# Reading an antibody interface with an ANTAR domain-containing protein

The target is an ANTAR domain-containing protein from Paraglaciecola sp.: MKKITNELELALQAIAEQKTINRAKLLLMQQLNYNESQAHRALQKQAMDQKVSLAEMSGLVIKASGSK

The starting antibody Fv, numbered sequentially along each chain, is: VH: EVQLVESGAEVKKPGASVKVSCKASGYNFTDYNIHWVRQAPGQRLEWMGWIMPIAPLTKYSQKFQDRVTITRDTSASTAYMELSSLRSEDTAIYYCARLHERSTETDDGNSPPGNDYWGQGTLVTVSS VL: QSALTQPASVSGSPGQSITISCTGTSSDVGSFNDASWFQQHPGKAPKLMLYDVSKRPSGVSSRFSGSKSGNTASLTISGLQAEDEADYYCSSSASDLTLVFGGGTKLTVL

Here is the predicted structure of the unmutated complex.
Amino acid sequence: MKKITNELELALQAIAEQKTINRAKLLLMQQLNYNESQAHRALQKQAMDQKVSLAEMSGLVIKASGSK
Amino acid sequence: EVQLVESGAEVKKPGASVKVSCKASGYNFTDYNIHWVRQAPGQRLEWMGWIMPIAPLTKYSQKFQDRVTITRDTSASTAYMELSSLRSEDTAIYYCARLHERSTETDDGNSPPGNDYWGQGTLVTVSS
Amino acid sequence: QSALTQPASVSGSPGQSITISCTGTSSDVGSFNDASWFQQHPGKAPKLMLYDVSKRPSGVSSRFSGSKSGNTASLTISGLQAEDEADYYCSSSASDLTLVFGGGTKLTVL
């Protein structure tokens, strides 16, 4: 029971992270006229360069776009 | 070839603002961050901030955050640094730089380590 | 001044090895996961000599090497040459994605 619950929590976290990533991609596609692949690569590149996860970088991009 | 070309030297009075431009060429501007670093005569390098052009996302040194604004124009491949409320101690050379990026080492196994690229520096003189 | 502390100056003779230290005043910047070293000759822009602690950009001599231990990063220059006389700056990223430079070290070749 605890093992199944832990697996469910990890799956829900992964889904939430993917939603954050998808939202950041859409913002880049709108702002920079990127296609989905370009937006994904741009986020991956920045996440690698800043030594943060793709989900964390996506969250930073969303926050930066929304705070203005 | 990658180049960063800055705007010309400026002379300002205390209390004014200055905006230095940094035009990038030889690469896709949105792929790399631009840092701003200044150096007063005979003094040390001071990091002022950087911009990630894709968002944009900016980060500022705590020292400058109340007076500095870093922006970009992606269609012109240009970053800008504006420093307001100038004082005599703001007299310095202002550099823009594209610093090392991890991603330039990856994917093809031929990882030429990313070189840095610096503008030629913009002298800003603040005098009464 | 800086959260990264370097000696003000170091000196060495041609052919010797020298080491320049860079110590973080906090564990955040002192982790040196992405430590870089820059060389600056008078009147010129800085040039990257090492990144990610110990990696050399293309075209940088293998005489330049880097390491870290605890809250200290080190730049070692072996086979010291006259043209190595310059100012040297370390840098590190903080967890909030800001960058910090050390105060710089003047290397004199005697």

All structures and outcomes here are computed predictions, untested by experiment.

## The VL loops and the neighbouring VH surface

For binding to the target, VL D34V with VL L97D is predicted to be harmful. In the parent, D34 in CDR-L1 grazes target K51, and L97 in CDR-L3 rests against target Q50. The mutant cannot be placed reliably, so its contacts are unknown. Aspartate may be a poor substitute for a nonpolar packing residue, but either swap could be responsible.

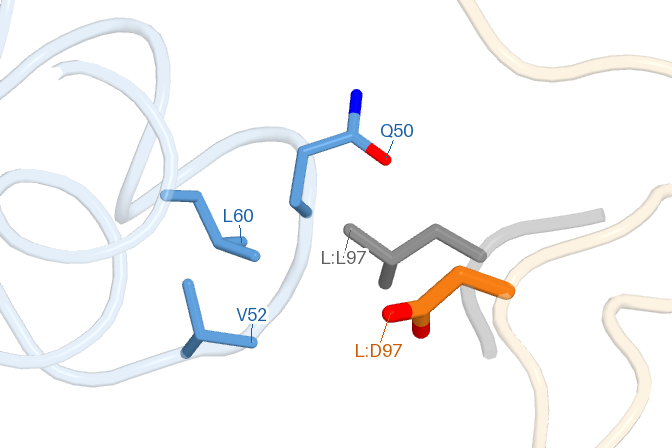
VL L97D is laid onto the parent's pose near target Q50, V52 and L60, with the old side chain gray, the new one orange and target residues blue. Only one of the repeated predictions is pictured each time, with dashes for its possible hydrogen bonds; the description keeps to bonds found in a majority of the models.

Honestly, the VH A55P, VL D34Q mutant looks like a step backward in the prediction. A55 in CDR-H2 sits against target V61, where a rigid proline might distort the loop. No dependable pose emerges to confirm this, and VL D34 again changes too.

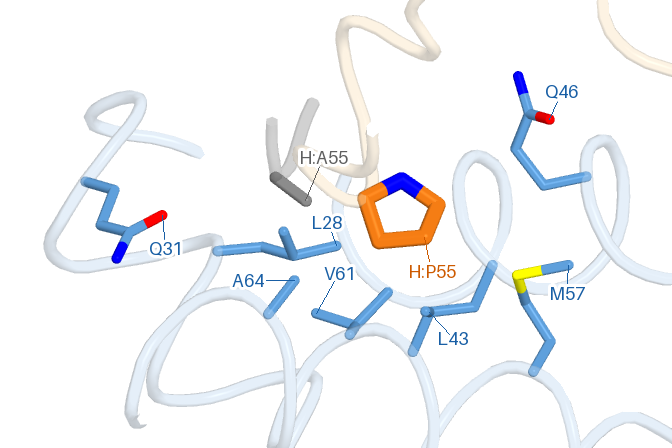
VH A55P is laid onto the parent's pose near target L28, M57 and V61.

Relative to the parent, VH D31Q with VL N33A leaves the predicted association about the same. Position 31 in CDR-H1 stops packing against target K45 but keeps its backbone hydrogen bond to it, which needs no particular side chain. VL A33, like the asparagine, only brushes target K51.

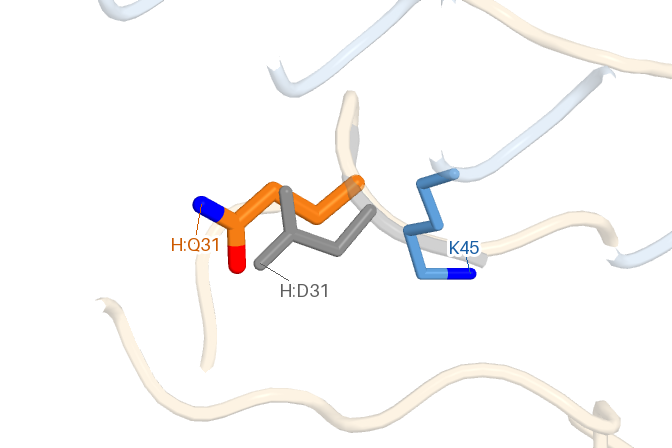
VH D31Q is shown beside target K45.

## CDR-H1 and CDR-H2 along the target helices

Basically, VH D31N with VH L57H pushes predicted binding downward. The parent's D31 meets target K45, while L57 in CDR-H2 covers target A64. The mutant's placement is uncertain. Since glutamine is tolerated at 31, suspicion leans toward the polar histidine facing a methyl group, though neither swap is tested alone.

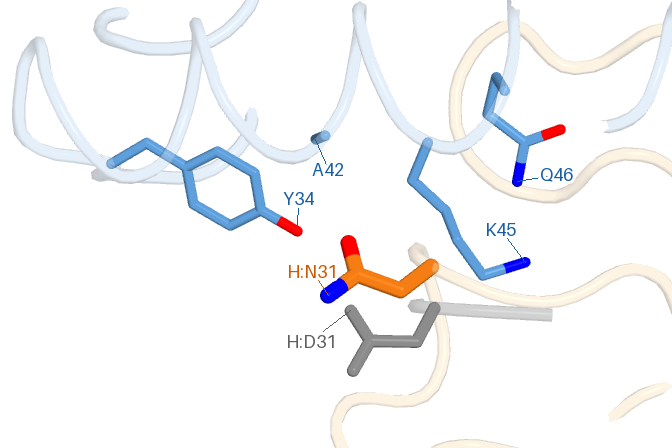
VH D31N is shown with target Y34, A42, K45 and Q46.

Our model estimates that VH N33Y with VL D52S diminishes binding. VH N33 in CDR-H1 hydrogen-bonds to target Q46, whereas VL D52 in CDR-L2 scarcely reaches target K51. Tyrosine may be unable to reproduce the short amide's geometry, but there is no trustworthy pose to check.

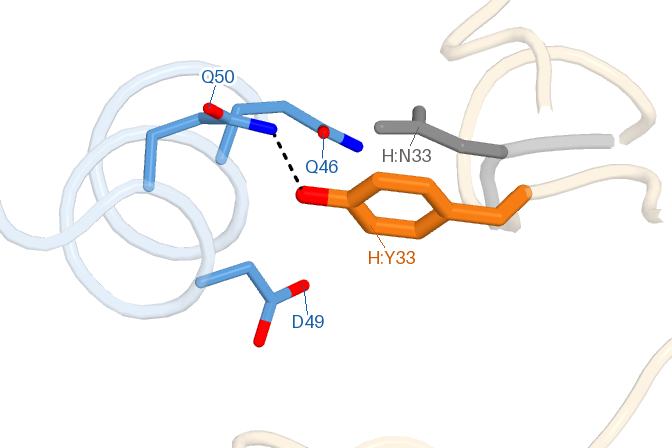
VH N33Y is shown with target Q46, D49 and Q50.

For binding to the target, VH I54L with VH R102E is expected to be harmful. I54 in CDR-H2 nestles among target L28, L32, A42 and Q46. R102 in CDR-H3 lies along target K51, despite their like charges, and its backbone bonds to target D49. The mutant's pose is unresolved. Leucine's different branching may fit poorly, or glutamate may be unwelcome near D49.

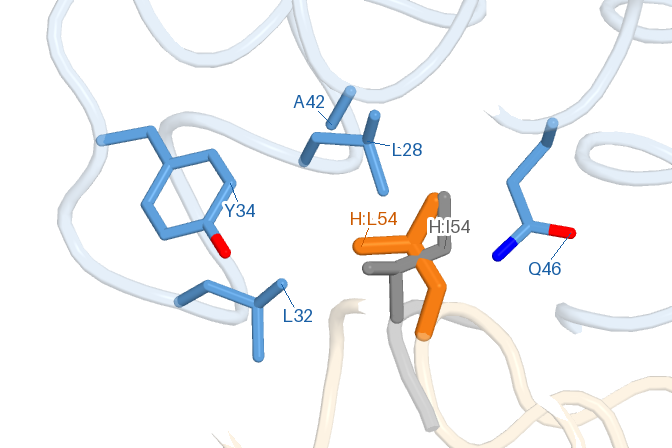
VH I54L is shown among target L28, L32, Y34, A42 and Q46.

## Around target K45 to K51

Honestly, the VL N33Y, VL S93K mutant looks like an improvement in the prediction. Where N33 only skimmed target K51, Y33 packs against it and adds a backbone hydrogen bond. In CDR-L3, S93 had no lasting contact, but the longer K93 hydrogen-bonds to target Q50. Both plausibly help by reaching across a gap, and this mutant becomes the parent.

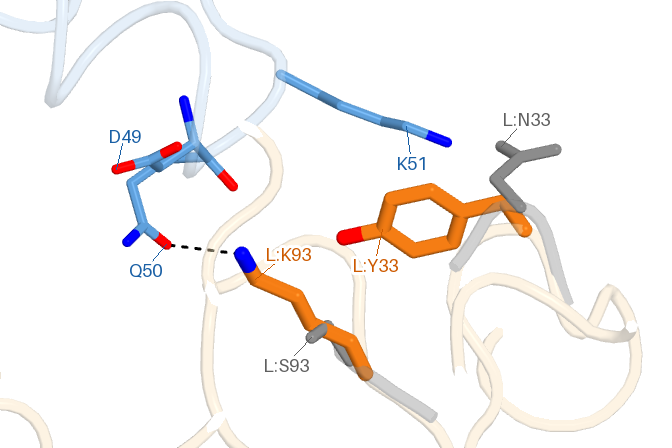
VL N33Y and VL S93K are shown with target D49, Q50 and K51.

Relative to the parent, VH N33H with VH D107S greatly weakens the predicted association. The swaps replace the asparagine bonded to target Q46 and a CDR-H3 aspartate that forms a salt bridge with target K45 in this parent. No credible pose results. Disturbing both polar anchors may explain the size of the drop.

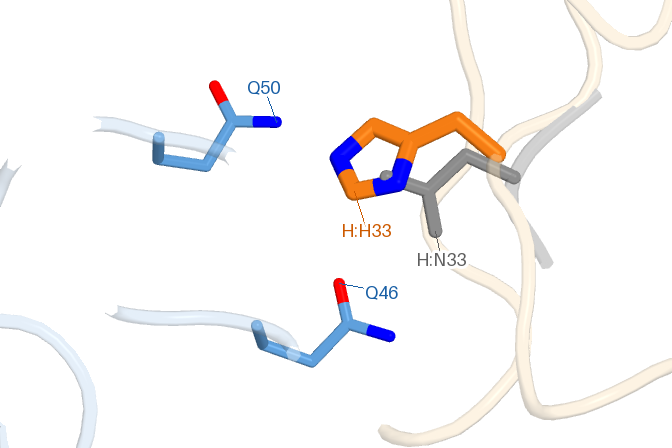
VH N33H is shown with target Q46 and Q50.

Basically, VH P53A with VH T104S pushes predicted binding upward. Neither original residue holds a steady contact; A53 now just grazes target Q46, and S104 still makes none. Nearby, VH I54 gains packing against target Q46 and VH P56 against target A64, while VL Y33 loses its backbone bond to target K51. Removing proline may let CDR-H2 settle, but the direct contacts explain little. Both swaps carry forward.

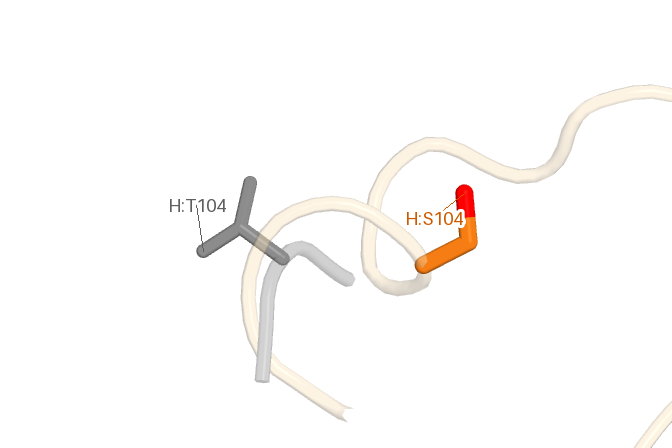
VH T104S is shown with the old binder laid onto the new pose and no target residue close enough to draw.

Our model estimates that VH D31L with VL K93Q diminishes binding. L31 preserves the backbone bond to target K45. Q93 still bonds to target Q50 but lacks the hydrogen bond that the parent's lysine now makes to the backbone of target D49. That loss is a plausible cause, although leucine may carry its own cost.

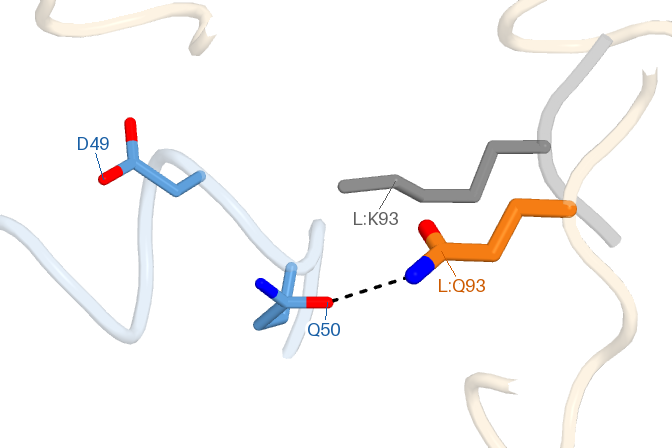
VL K93Q is shown with target D49 and Q50.

For binding to the target, VH P56L with VH R102A is predicted to be harmful. Leucine largely loses proline's contact with target A64. A102 keeps the backbone bond to target D49 but packs against target M48 instead of K51, which gains a salt bridge with VL D52. Relieving the like-charge pairing apparently does not make up for the lost packing.

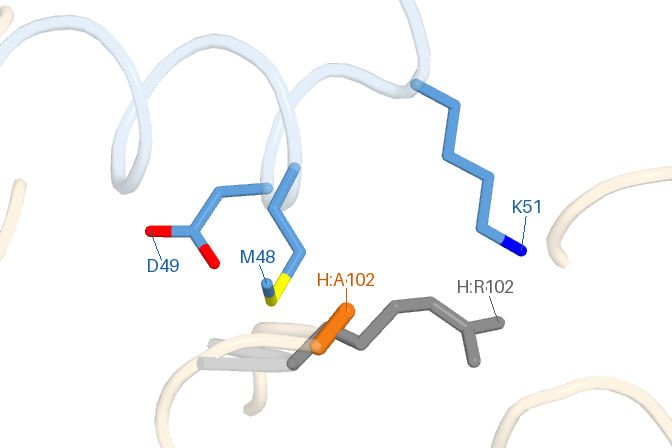
VH R102A is shown with target M48, D49 and K51.

Honestly, the VH E101S, VL L97F mutant looks like an improvement as modelled. E101 in CDR-H3 formed a salt bridge with target K45 but also crowded the negative target D49. Serine gives up the bridge and hydrogen-bonds to D49, while VH S103 loses its bonds to that residue. F97 extends leucine's contact with target Q50 onto the hydrophobic V52 and L60. Less repulsion and broader packing could both contribute, and this becomes the parent.

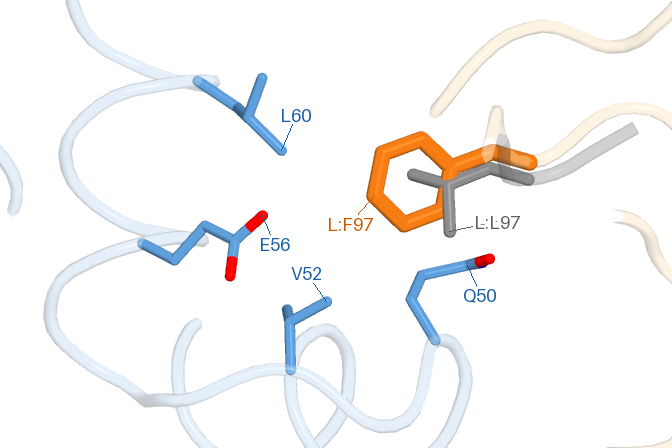
VL L97F is shown with target Q50, V52, E56 and L60.

## The VH loops across the helical face

Relative to the parent, VH M52S with VH P56M sharply weakens the predicted association. M52 in CDR-H2 spans target Q46 and M57; serine hardly reaches Q46. M56 touches target V61 and S65, where proline met A64 and S65. VH T30, I54 and A55 lose contacts with target Y34, L32 and V61, respectively. New contacts, including a salt bridge from VH D31 to target R41, do not compensate, suggesting that the original loop fit matters more.

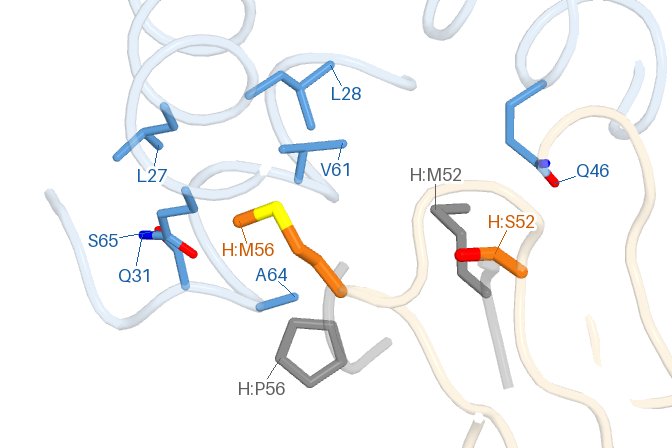
VH P56M and VH M52S are shown with target residues including Q46, V61, A64 and S65.

Basically, VH N33E with VL D52E pushes predicted binding downward. E33 hydrogen-bonds to target Q50 in place of Q46, while VL 52 makes no steady contact either way. VH S103 regains a backbone bond to target D49, but VL K93 loses its own bond to that residue. Every replacement of VH N33 accompanies a decline, which suggests that asparagine suits Q46 best.

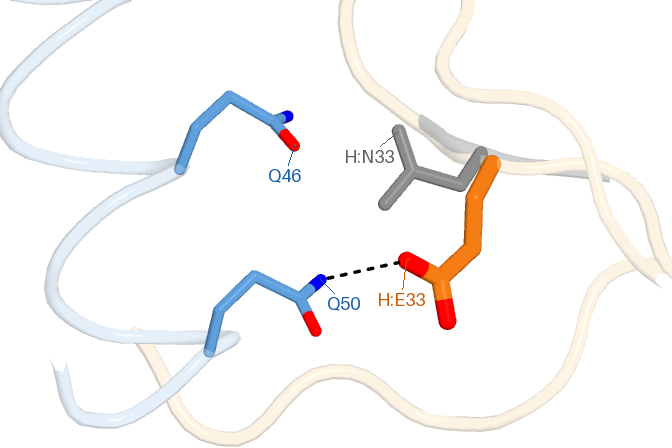
VH N33E is shown with target Q46 and Q50.

Our model estimates that VH A55K with VH R102T greatly diminishes binding. K55 leaves target V61 for Q31, A64 and S65. T102 bonds to target K45 and D49 and packs against M48, leaving K51 to form a salt bridge with VL D52. Meanwhile, VH P56 loses target A64, and VL K93 loses the target D49 backbone. The new polar bonds seem a poor exchange for the parent's close fit.

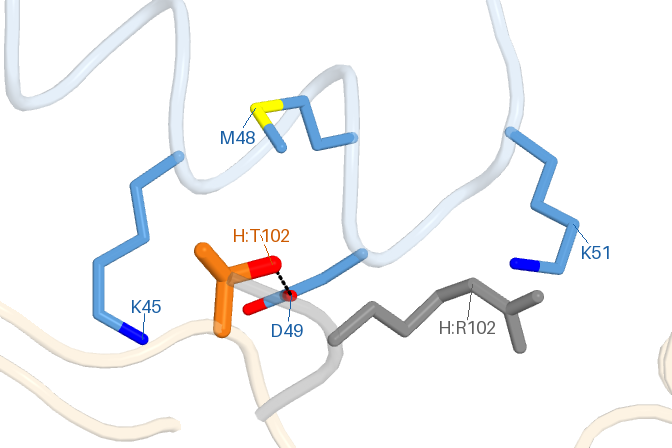
VH R102T is shown with target K45, M48, D49 and K51.

For binding to the target, VH D31E with VH Y32W is predicted to be inconsequential. E31 retains the backbone bond to target K45. W32 in CDR-H1 packs against that lysine, which tyrosine only brushed, yet the added contact brings no clear benefit. The parent stays.

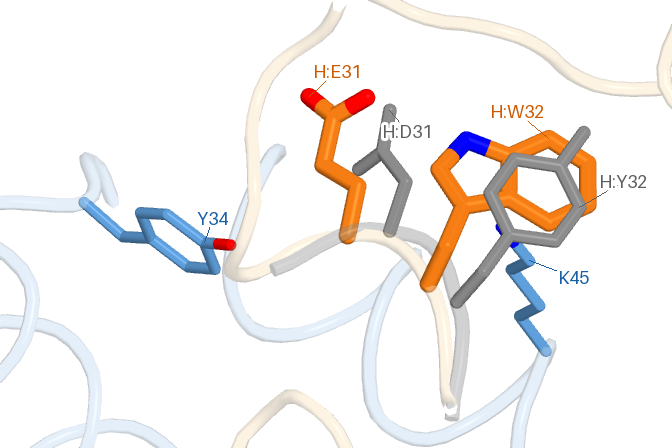
VH D31E and VH Y32W are shown with target Y34 and K45.

## What the target wants

The best design carries VH P53A, E101S and T104S with VL N33Y, S93K and L97F. Its predicted binding is far better than the starting design's, with moderate confidence in the interface.

Its sequence is: VH: EVQLVESGAEVKKPGASVKVSCKASGYNFTDYNIHWVRQAPGQRLEWMGWIMAIAPLTKYSQKFQDRVTITRDTSASTAYMELSSLRSEDTAIYYCARLHSRSSETDDGNSPPGNDYWGQGTLVTVSS VL: QSALTQPASVSGSPGQSITISCTGTSSDVGSFYDASWFQQHPGKAPKLMLYDVSKRPSGVSSRFSGSKSGNTASLTISGLQAEDEADYYCSSKASDFTLVFGGGTKLTVL

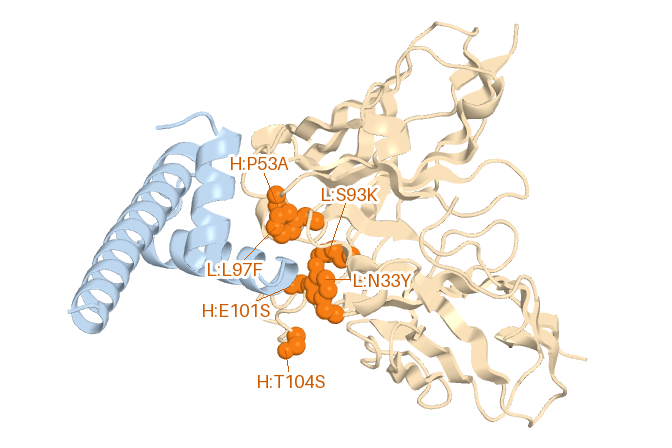
The whole final complex shows the target in pale blue, the binder in pale orange and the changed side chains as orange spheres.

Because the swaps come in pairs, each preference is an inference. On the helices, the predictions favor a snug, nonpolar CDR-H2: VH M52 against target Q46 and M57, I54 against L28, L32 and A42, a small A55 against V61, and P56 and L57 over A64. In CDR-H1, they favor keeping VH T30 bonded to target Y34 and N33 to Q46. VH 31 meets target K45 through its backbone and tolerates glutamine or glutamate.

Around target D49, the predictions favor a small, neutral hydrogen-bonding residue at VH 101 and a lysine at VL 93 that reaches the target backbone. They also favor VH R102 and an aromatic VL 33 along target K51, and an aromatic VL 97 over Q50, V52 and L60.

The predictions argue against charge at VL 97 or VH 55, shrinking VH M52, and replacing VH N33, P56 or R102 or VL D34. New salt bridges and hydrogen bonds do not appear to pay when they come at the expense of established packing.